The target is the beta subunit of an aromatic-ring-hydroxylating dioxygenase from Sulfolobaceae. Its site comprises a largely hydrophobic strand, a helix rich in charged residues, and nearby loops.

Target sequence: MFPREELTEFVYKEAMLLDEKKYNEWLELFTDDAFYWIPAWEDEENIVTDPNNDVSILYLPTKREMEIYVKRIMSGKAPAYNPHPRTVRMISNIIAEFNEKDYLWKIRYNWTLYVYRNLYKKLETYVGVTEMGIIKDGNGKFKIKYKKVTLINDFIENGILPLI

The starting binder was a 122-residue nanobody, numbered here sequentially along the chain: QVQLQESGGGLVQPGGSLRLSCAASGFTSDDFTMYWVRQAPEKGLEWVSTIDLDFGDTYYKDSVKGRFTVSRDNAKNTLYLQMNSLKPEDAAQYYCARRIFLRGGYLQRTYRGQGTQVTVSS

Structure prediction before any mutation:
């Protein structure tokens, strides 16, 4: 049975954890070998395809790298989170399919992220598409094998982007 | 231009010690981490250790914790990996790497040196 409703709820939960600043719970959604990737645009029509040799907005190649990044967020060393902004994520157009070659659910969705920086009284808006590869672990829980986040814009006008 | 050059590898007996060095040049003050990774034959890259350049926090893979120490000489712009109690499974090509943040932190790129070989003979 294709678990469309459960996968949709999982996507919403992942987004809510970030909005609620529950970063340790967010990390638990990922497999140990998961990657988190926001590629840069290579040119007008193409995004970067090799995060190890090309430029990214952000590339965290393992869960351990995500853990280090979260520790920087929580310690105040991450500029995008000092001070922590108020955020809300809106998610739509969720399309899910099972990928038999990689034995995972491939979930693609559109998102809008509102970032309110109260200190500056400034509302920022970011828009894009996310693809997640999701598996079930040995306990039957969904886990993220990868999260690839593509922004529609190729430049961050006002500085450093929070986790999306 | 950012350049990383590893040195200090060699042949050592099990239980022995080596000190790896990574000379870094061309990096900017925006950089906040440096890493040691390693690759054994027919295996992928494996993370070993990270140092946070801002506050000096250090992180280690569980299998090397207590045996390896990462440190930095600010005056020489050099990263070190002191490896004690070496085991045959530590044999690998060791690389230092760093994530460089470009354009005020907006973009990042990873740079890696040529590596230095560590061999542990039984």
């Amino acid at each position: 049975m294709f678990p469309r409703e459960e996968l949709t709820e999982f996507v919403y939960k992942e987004a809510m954890l970030l909005d609620e600043k529950k970063y340790n719970e967010w990390l638990e959604l990922f497999t140990d070998d998961a990657f988190y990737w926001i590629p840069a645009w290579e040119d007008e029509e193409n995004i970067v395809t090799d995060p190890n040799n090309d430029v990214s907005i952000l590339y965290l190649p393992t869960k351990r790298e995500m853990e280090i990044y979260v520790k920087r967020i929580m310690s105040g060393k991450a500029p995008a989170y000092n001070p922590h902004p108020r955020t809300v994520r809106m998610i739509s157009n969720i399309i899910a399919e099972f990928n038999e070659k990689d034995y995972l659910w491939k979930i693609r969705y559109n998102w809008t992220l509102y970032v309110y920086r109260n200190l500056y009284k400034k509302l920022e808006t970011y828009v894009g598409v996310t693809e997640m590869g999701i598996i079930k672990d040995g306990n039957g829980k969904f886990k993220i094998k990868y999260k690839k986040v593509t922004l529609i814009n190729d430049f961050i006008e006002n500085g450093i982007l929070p986790l999306i | 231009q950012v350049q990383l050059q590893e040195s200090g590898g060699g042949l050592v007996q099990p239980g022995g010690s080596l000190r790896l060095s990574c000379a870094a040049s061309g990096f900017t003050s925006d950089d906040f981490t440096m890493y040691w990774v390693r690759q054994a034959p027919e295996k992928g890259l494996e993370w070993v250790s990270t140092i946070d350049l801002d506050f000096g926090d250090t992180y280690y893979k569980d299998s090397v914790k207590g045996r390896f120490t990462v440190s930095r000489d600010n005056a020489k712009n050099t990263l070190y990996l002191q490896m004690n109690s070496l085991k045959p499974e530590d044999a690998a090509q060791y690389y230092c790497a760093r994530r460089i943040f470009l354009r005020g932190g907006y973009l990042q790129r990873t740079y890696r040196g040529q590596g230095t070989q560590v061999t542990v003979s039984s």

All structures and outcomes below were computed rather than measured, so real binding may differ.

Applied to the starting binder, the first baseline, F32E in CDR1 was predicted to be detrimental to binding. F32 had rested against target R72. Glutamate could in principle pair with that arginine, but the variant had no reliable pose, suggesting that the aromatic surface mattered more than a complementary charge.

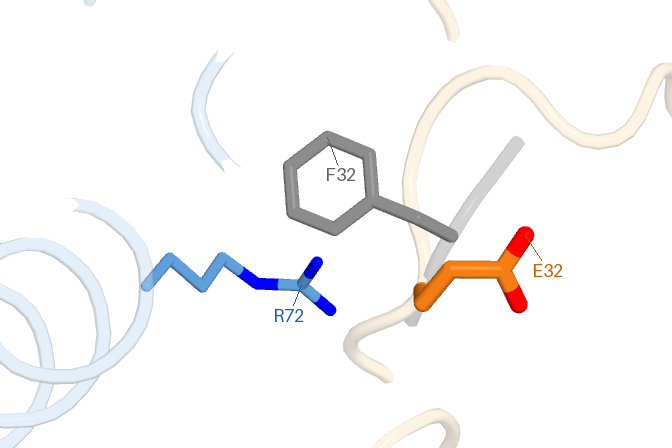
F32E beside target R72, with the old side chain in gray, the new one in orange and target residues in blue. Each close-up shows one of several predicted models, with close polar atoms joined by dashes; some don't hold up in repeat predictions, and the text doesn't count them.

For the CDR3 variant Y106K with Q108D, we expected weaker binding than the baseline's. Y106 had packed against target I156, while Q108 lay along target S56 and L58 and hydrogen-bonded to the backbones of target S56 and Y59. The new placement was uncertain; either charge may have suited this hydrophobic surface poorly.

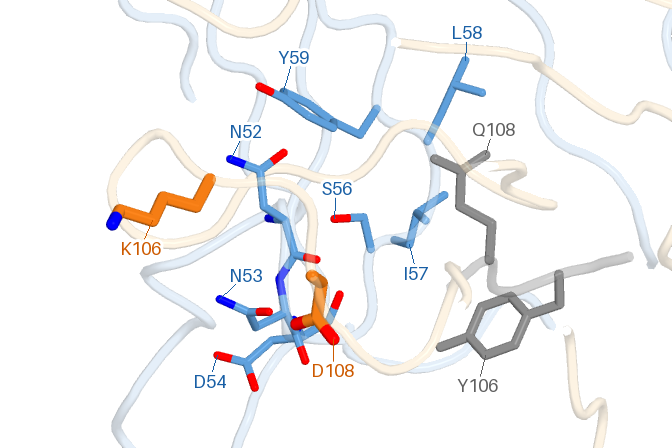
Y106K and Q108D laid onto the earlier pose, with target N52, N53, D54 and S56 to Y59.

The predicted call for D54W in CDR2 was weakened binding. Binder D54 had formed a salt bridge with target R72, which a bulky, neutral tryptophan cannot reproduce, and no dependable complex emerged.

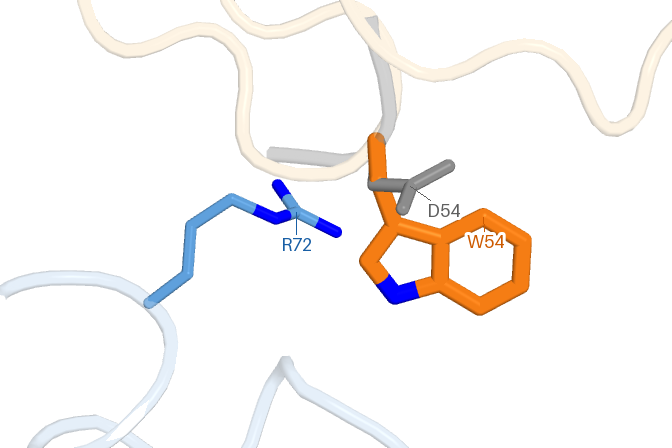
D54W laid onto the earlier pose, with target R72.

Swapping in R109F and T110H in CDR3 was predicted to harm binding. R109 had hydrogen-bonded to the target's N53 backbone and leaned on its V55, whereas T110 only grazed target N52. Phenylalanine's side chain cannot donate a hydrogen bond, but with paired swaps and an unresolved pose, the cause stayed open.

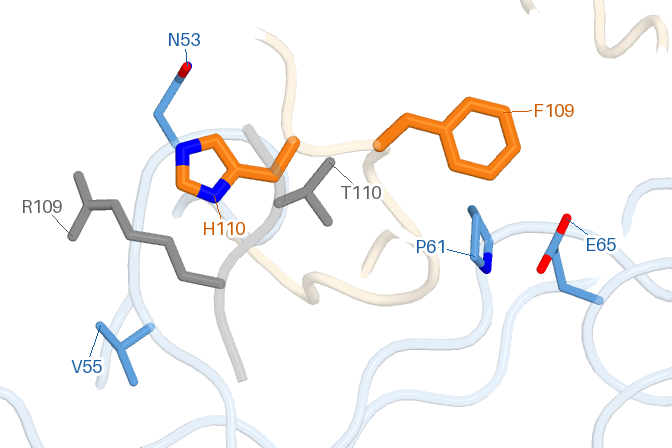
R109F and T110H laid onto the earlier pose, with target N53, V55, P61 and E65.

With Y59P in CDR2 and Q108K in CDR3, binding was expected to fall below the baseline's. Binder Y59 had only brushed target K71, while Q108 sat against the target strand. The variant could not be placed reliably. Proline may have distorted the backbone, or lysine may have brought charge too near target L58.

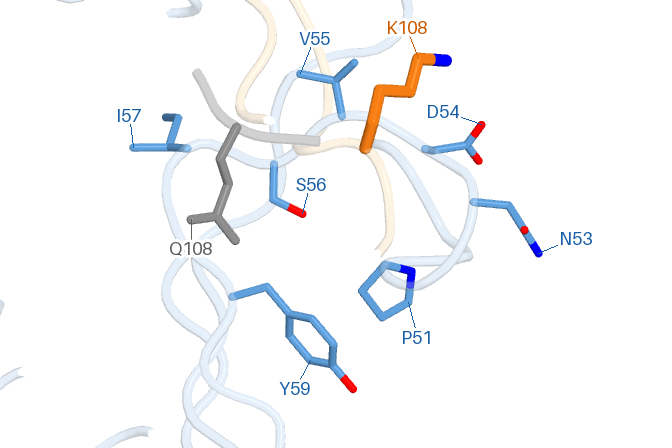
Q108K laid onto the earlier pose, with target P51, N53 to I57 and Y59.

For D54A, the prediction was weaker binding. Alanine removed the carboxylate that had paired with target R72, and the pose became uncertain. Since both a small and a large neutral residue fared worse here, lost charge was a likelier explanation than size.

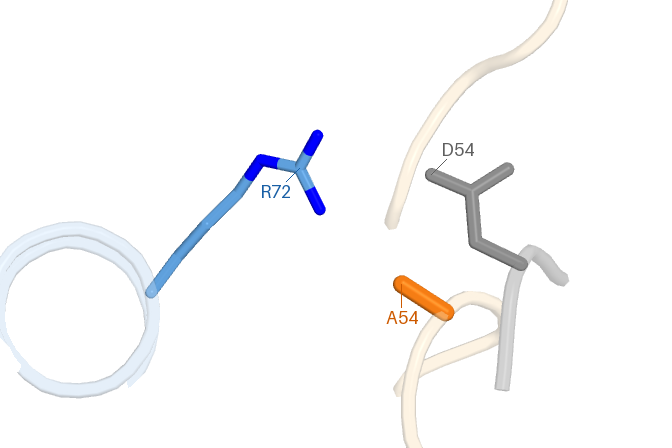
D54A beside target R72.

Together, L107T and R109M in CDR3 were predicted to be detrimental. L107 had nestled against target V55 and I57, and R109 had engaged target N53 and V55. No clear pose resulted. Threonine offers less hydrophobic surface and methionine lacks arginine's hydrogen-bond donors, so either could have contributed.

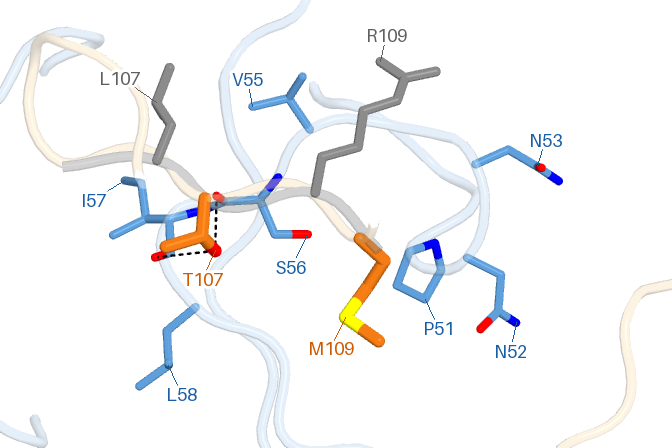
L107T and R109M with target P51 to N53 and V55 to L58.

For the Q108M and R109K variant, we expected far stronger binding than the baseline's. M108 kept the backbone-to-backbone hydrogen bond with target S56 and packed against target L58 and Y59, giving up glutamine's bond to the latter's backbone. K109 still touched target V55, without the bond to target N53 in this model. Elsewhere, binder F32, F55 and F101 gained packing against target L60, S75 and Y69, respectively. Flexible, nonpolar methionine plausibly suited the strand, though neither swap was tried alone. Both entered the baseline.

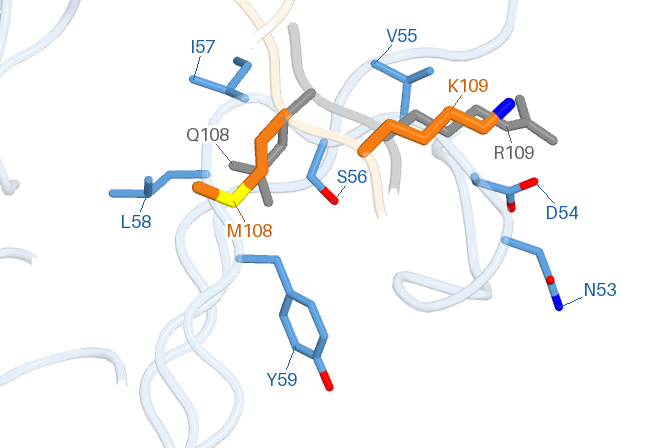
Q108M and R109K with target N53 to Y59.

The computed call for M108Y with K109H was greatly weakened binding. M108 had fitted against target L58 and Y59, and K109 against target V55. The variant found no convincing pose, perhaps because rigid rings could not follow the strand as the flexible chains had.

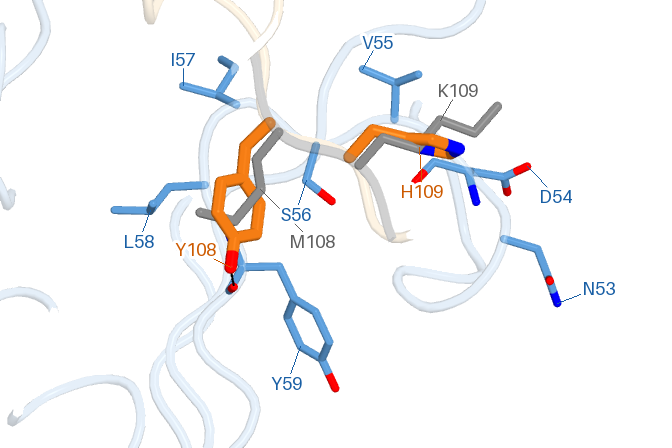
M108Y and K109H with target N53 to Y59.

On its own, the binder swap Y59E was predicted to be highly detrimental. In this baseline the tyrosine lay against R64 and I68 of the target helix. Glutamate left the complex poorly defined despite the nearby arginine, which suggested that the ring's broad packing surface was what counted.

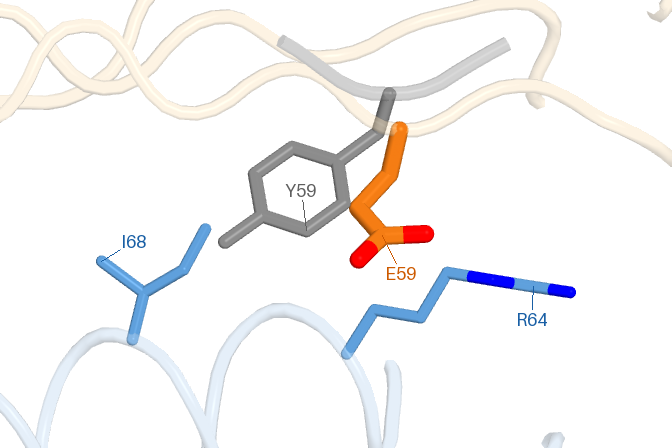
Y59E with target R64 and I68.

For F101N with M108L, both in CDR3, we expected much weaker binding than the baseline's. F101 had packed against target Y69 and R72, and M108 against the strand. No trustworthy pose remained. Small, polar asparagine may have forfeited the helix packing, or branched leucine may have fitted less well than methionine.

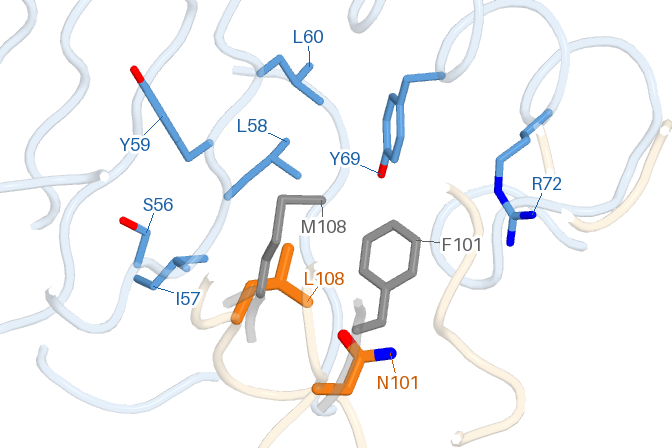
F101N and M108L with target S56 to L60, Y69 and R72.

The prediction for the CDR2 swaps D52Q and Y59S was sharply weakened binding. Both original residues had touched target I68, and the tyrosine also reached target R64. The new contacts could not be established. Loss of the ring would fit the Y59E result, although D52Q may have shared the blame.

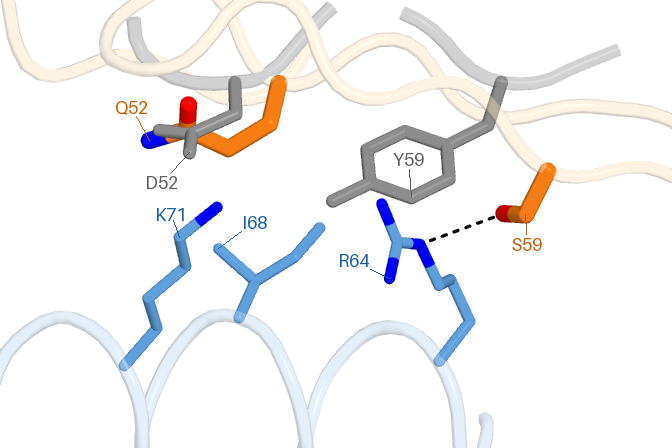
D52Q and Y59S with target R64, I68 and K71.

Applied to the baseline, L102I in CDR3 was predicted to benefit binding. Leucine had scarcely reached target V55, whereas isoleucine packed against it, probably because branching nearer the backbone placed its hydrophobic bulk better. The gain came even though target E65 lost its hydrogen bond from binder T33 and its salt bridge with binder R99. L102I was carried forward.

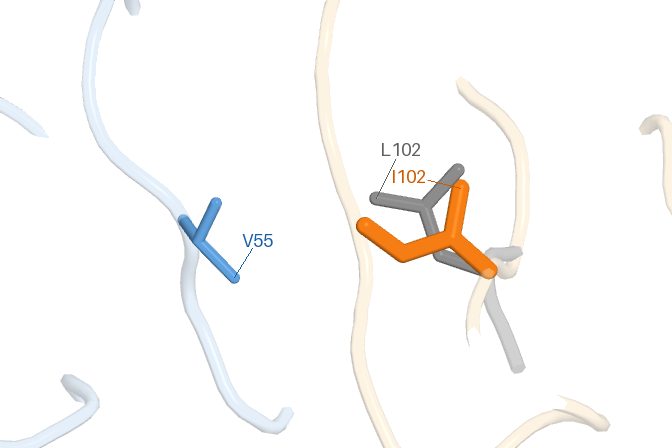
L102I beside target V55.

With D57E and Y59K in CDR2, binding was expected to be far weaker than the baseline's. E57 preserved the salt bridge with target K71. K59 stayed against target R64 and formed a salt bridge with target E67, but lost the tyrosine's packing on target I68. Binder T33 and R99 also regained their bonds to target E65. The added polar pairs apparently could not make up for the ring, though a cost from the longer E57 was not excluded.

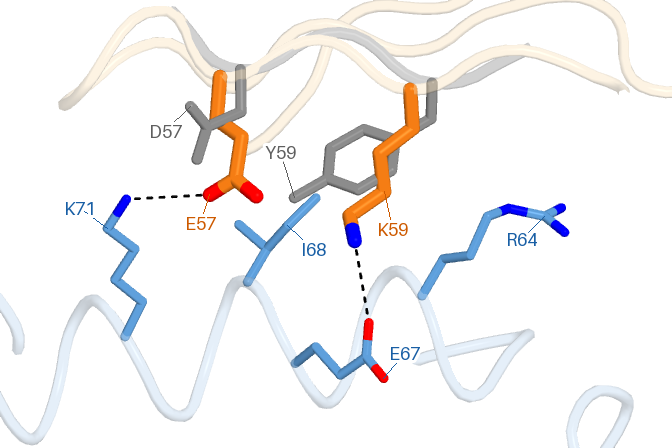
D57E and Y59K with target R64, E67, I68 and K71.

The computed call for T33V in CDR1 was improved binding. Valine packed against target I68 as threonine had, with a methyl replacing the hydroxyl, which likely suited this hydrophobic neighbor. Binder F55 also gained contact with target R72, and binder R99 recovered its salt bridge with target E65. This variant became the baseline.

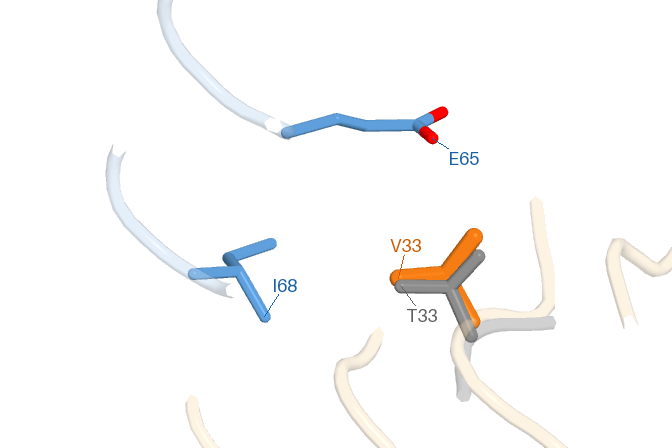
T33V with target E65 and I68.

Combining F55W in CDR2 with F101E in CDR3 was predicted to be very harmful to binding. W55 kept phenylalanine's contacts with target K71, R72, S75 and K77. E101 traded packing on target Y69 and R72 for a salt bridge with that arginine. Binder T110 gained contact with target N52, while K109 lost a hydrogen bond that the baseline made to the target's N53 backbone. Losing the F101 ring was a plausible cause, but it was not isolated.

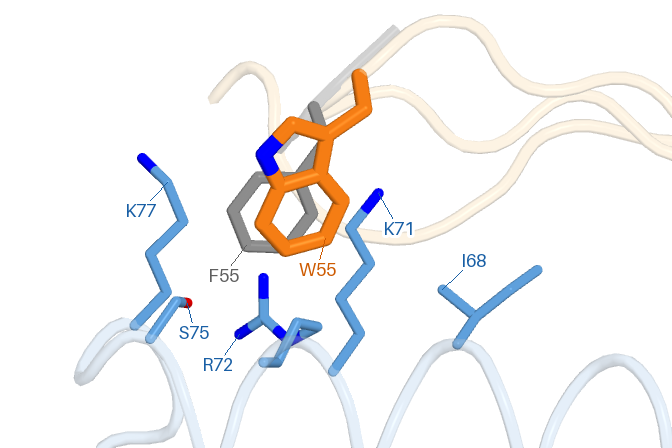
F55W with target I68, K71, R72, S75 and K77.

For F55Q with the CDR3 swap G104I, we expected weaker binding than the baseline's. Q55 only skimmed target K71 and S75, where phenylalanine had packed broadly. G104 had grazed target I160, and I104 made similarly faint contact with target P79 and G159. Binder D54 moved its salt bridge from target R72 to K77, while binder D30 and D31 picked up polar bonds to R72. These apparently did not offset the lost packing, although replacing a flexible glycine may also have mattered.

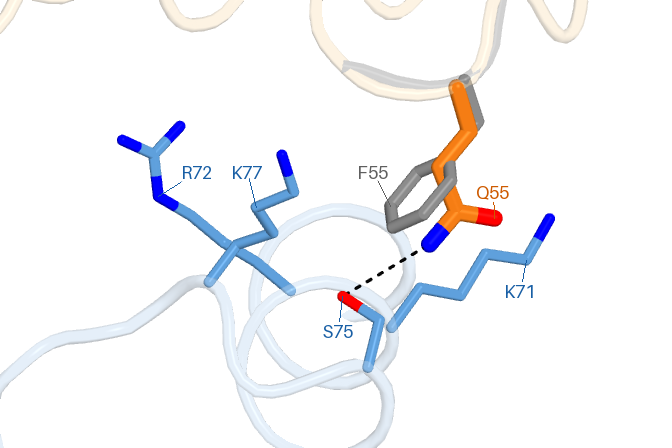
F55Q with target K71, R72, S75 and K77.

The best design carried T33V, L102I, Q108M and R109K. It had a confidently modelled interface and was predicted to bind far better than the start.

Final sequence: QVQLQESGGGLVQPGGSLRLSCAASGFTSDDFVMYWVRQAPEKGLEWVSTIDLDFGDTYYKDSVKGRFTVSRDNAKNTLYLQMNSLKPEDAAQYYCARRIFIRGGYLMKTYRGQGTQVTVSS

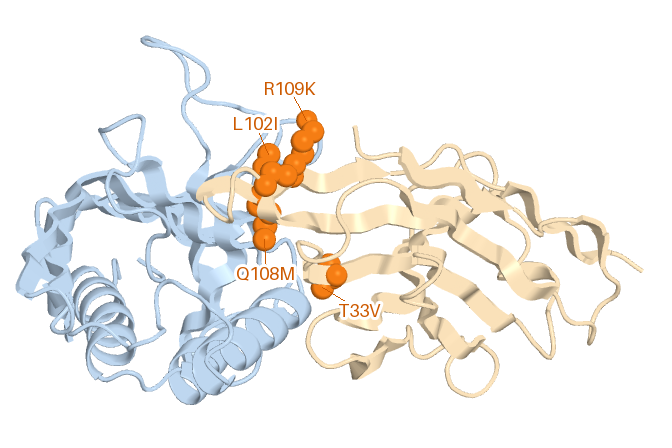
The whole final complex, with the target in pale blue, the binder in pale orange and side chains that differ from the start as orange spheres.

Along the target strand, the predictions favored a hydrophobic CDR3: binder I102 and L107 against target V55, and M108 bonded backbone to backbone with target S56 while covering target L58 and Y59. Binder K109 and Y106 reached the adjoining loops. On the target helix, they favored aromatic rings at binder positions 32, 55, 59 and 101, with a small nonpolar residue at 33 facing target I68. Around this packing, binder D54, D57 and R99 paired with target R72, K71 and E65, respectively.

The predictions argued against removing the acid at binder position 54 and against trading interface rings for polar or charged residues, even where a new salt bridge formed. Charged, aromatic or branched residues at binder position 108 also fared poorly, though always alongside another swap. The favored changes were modest ones that kept side chains similar in size while improving their nonpolar fit.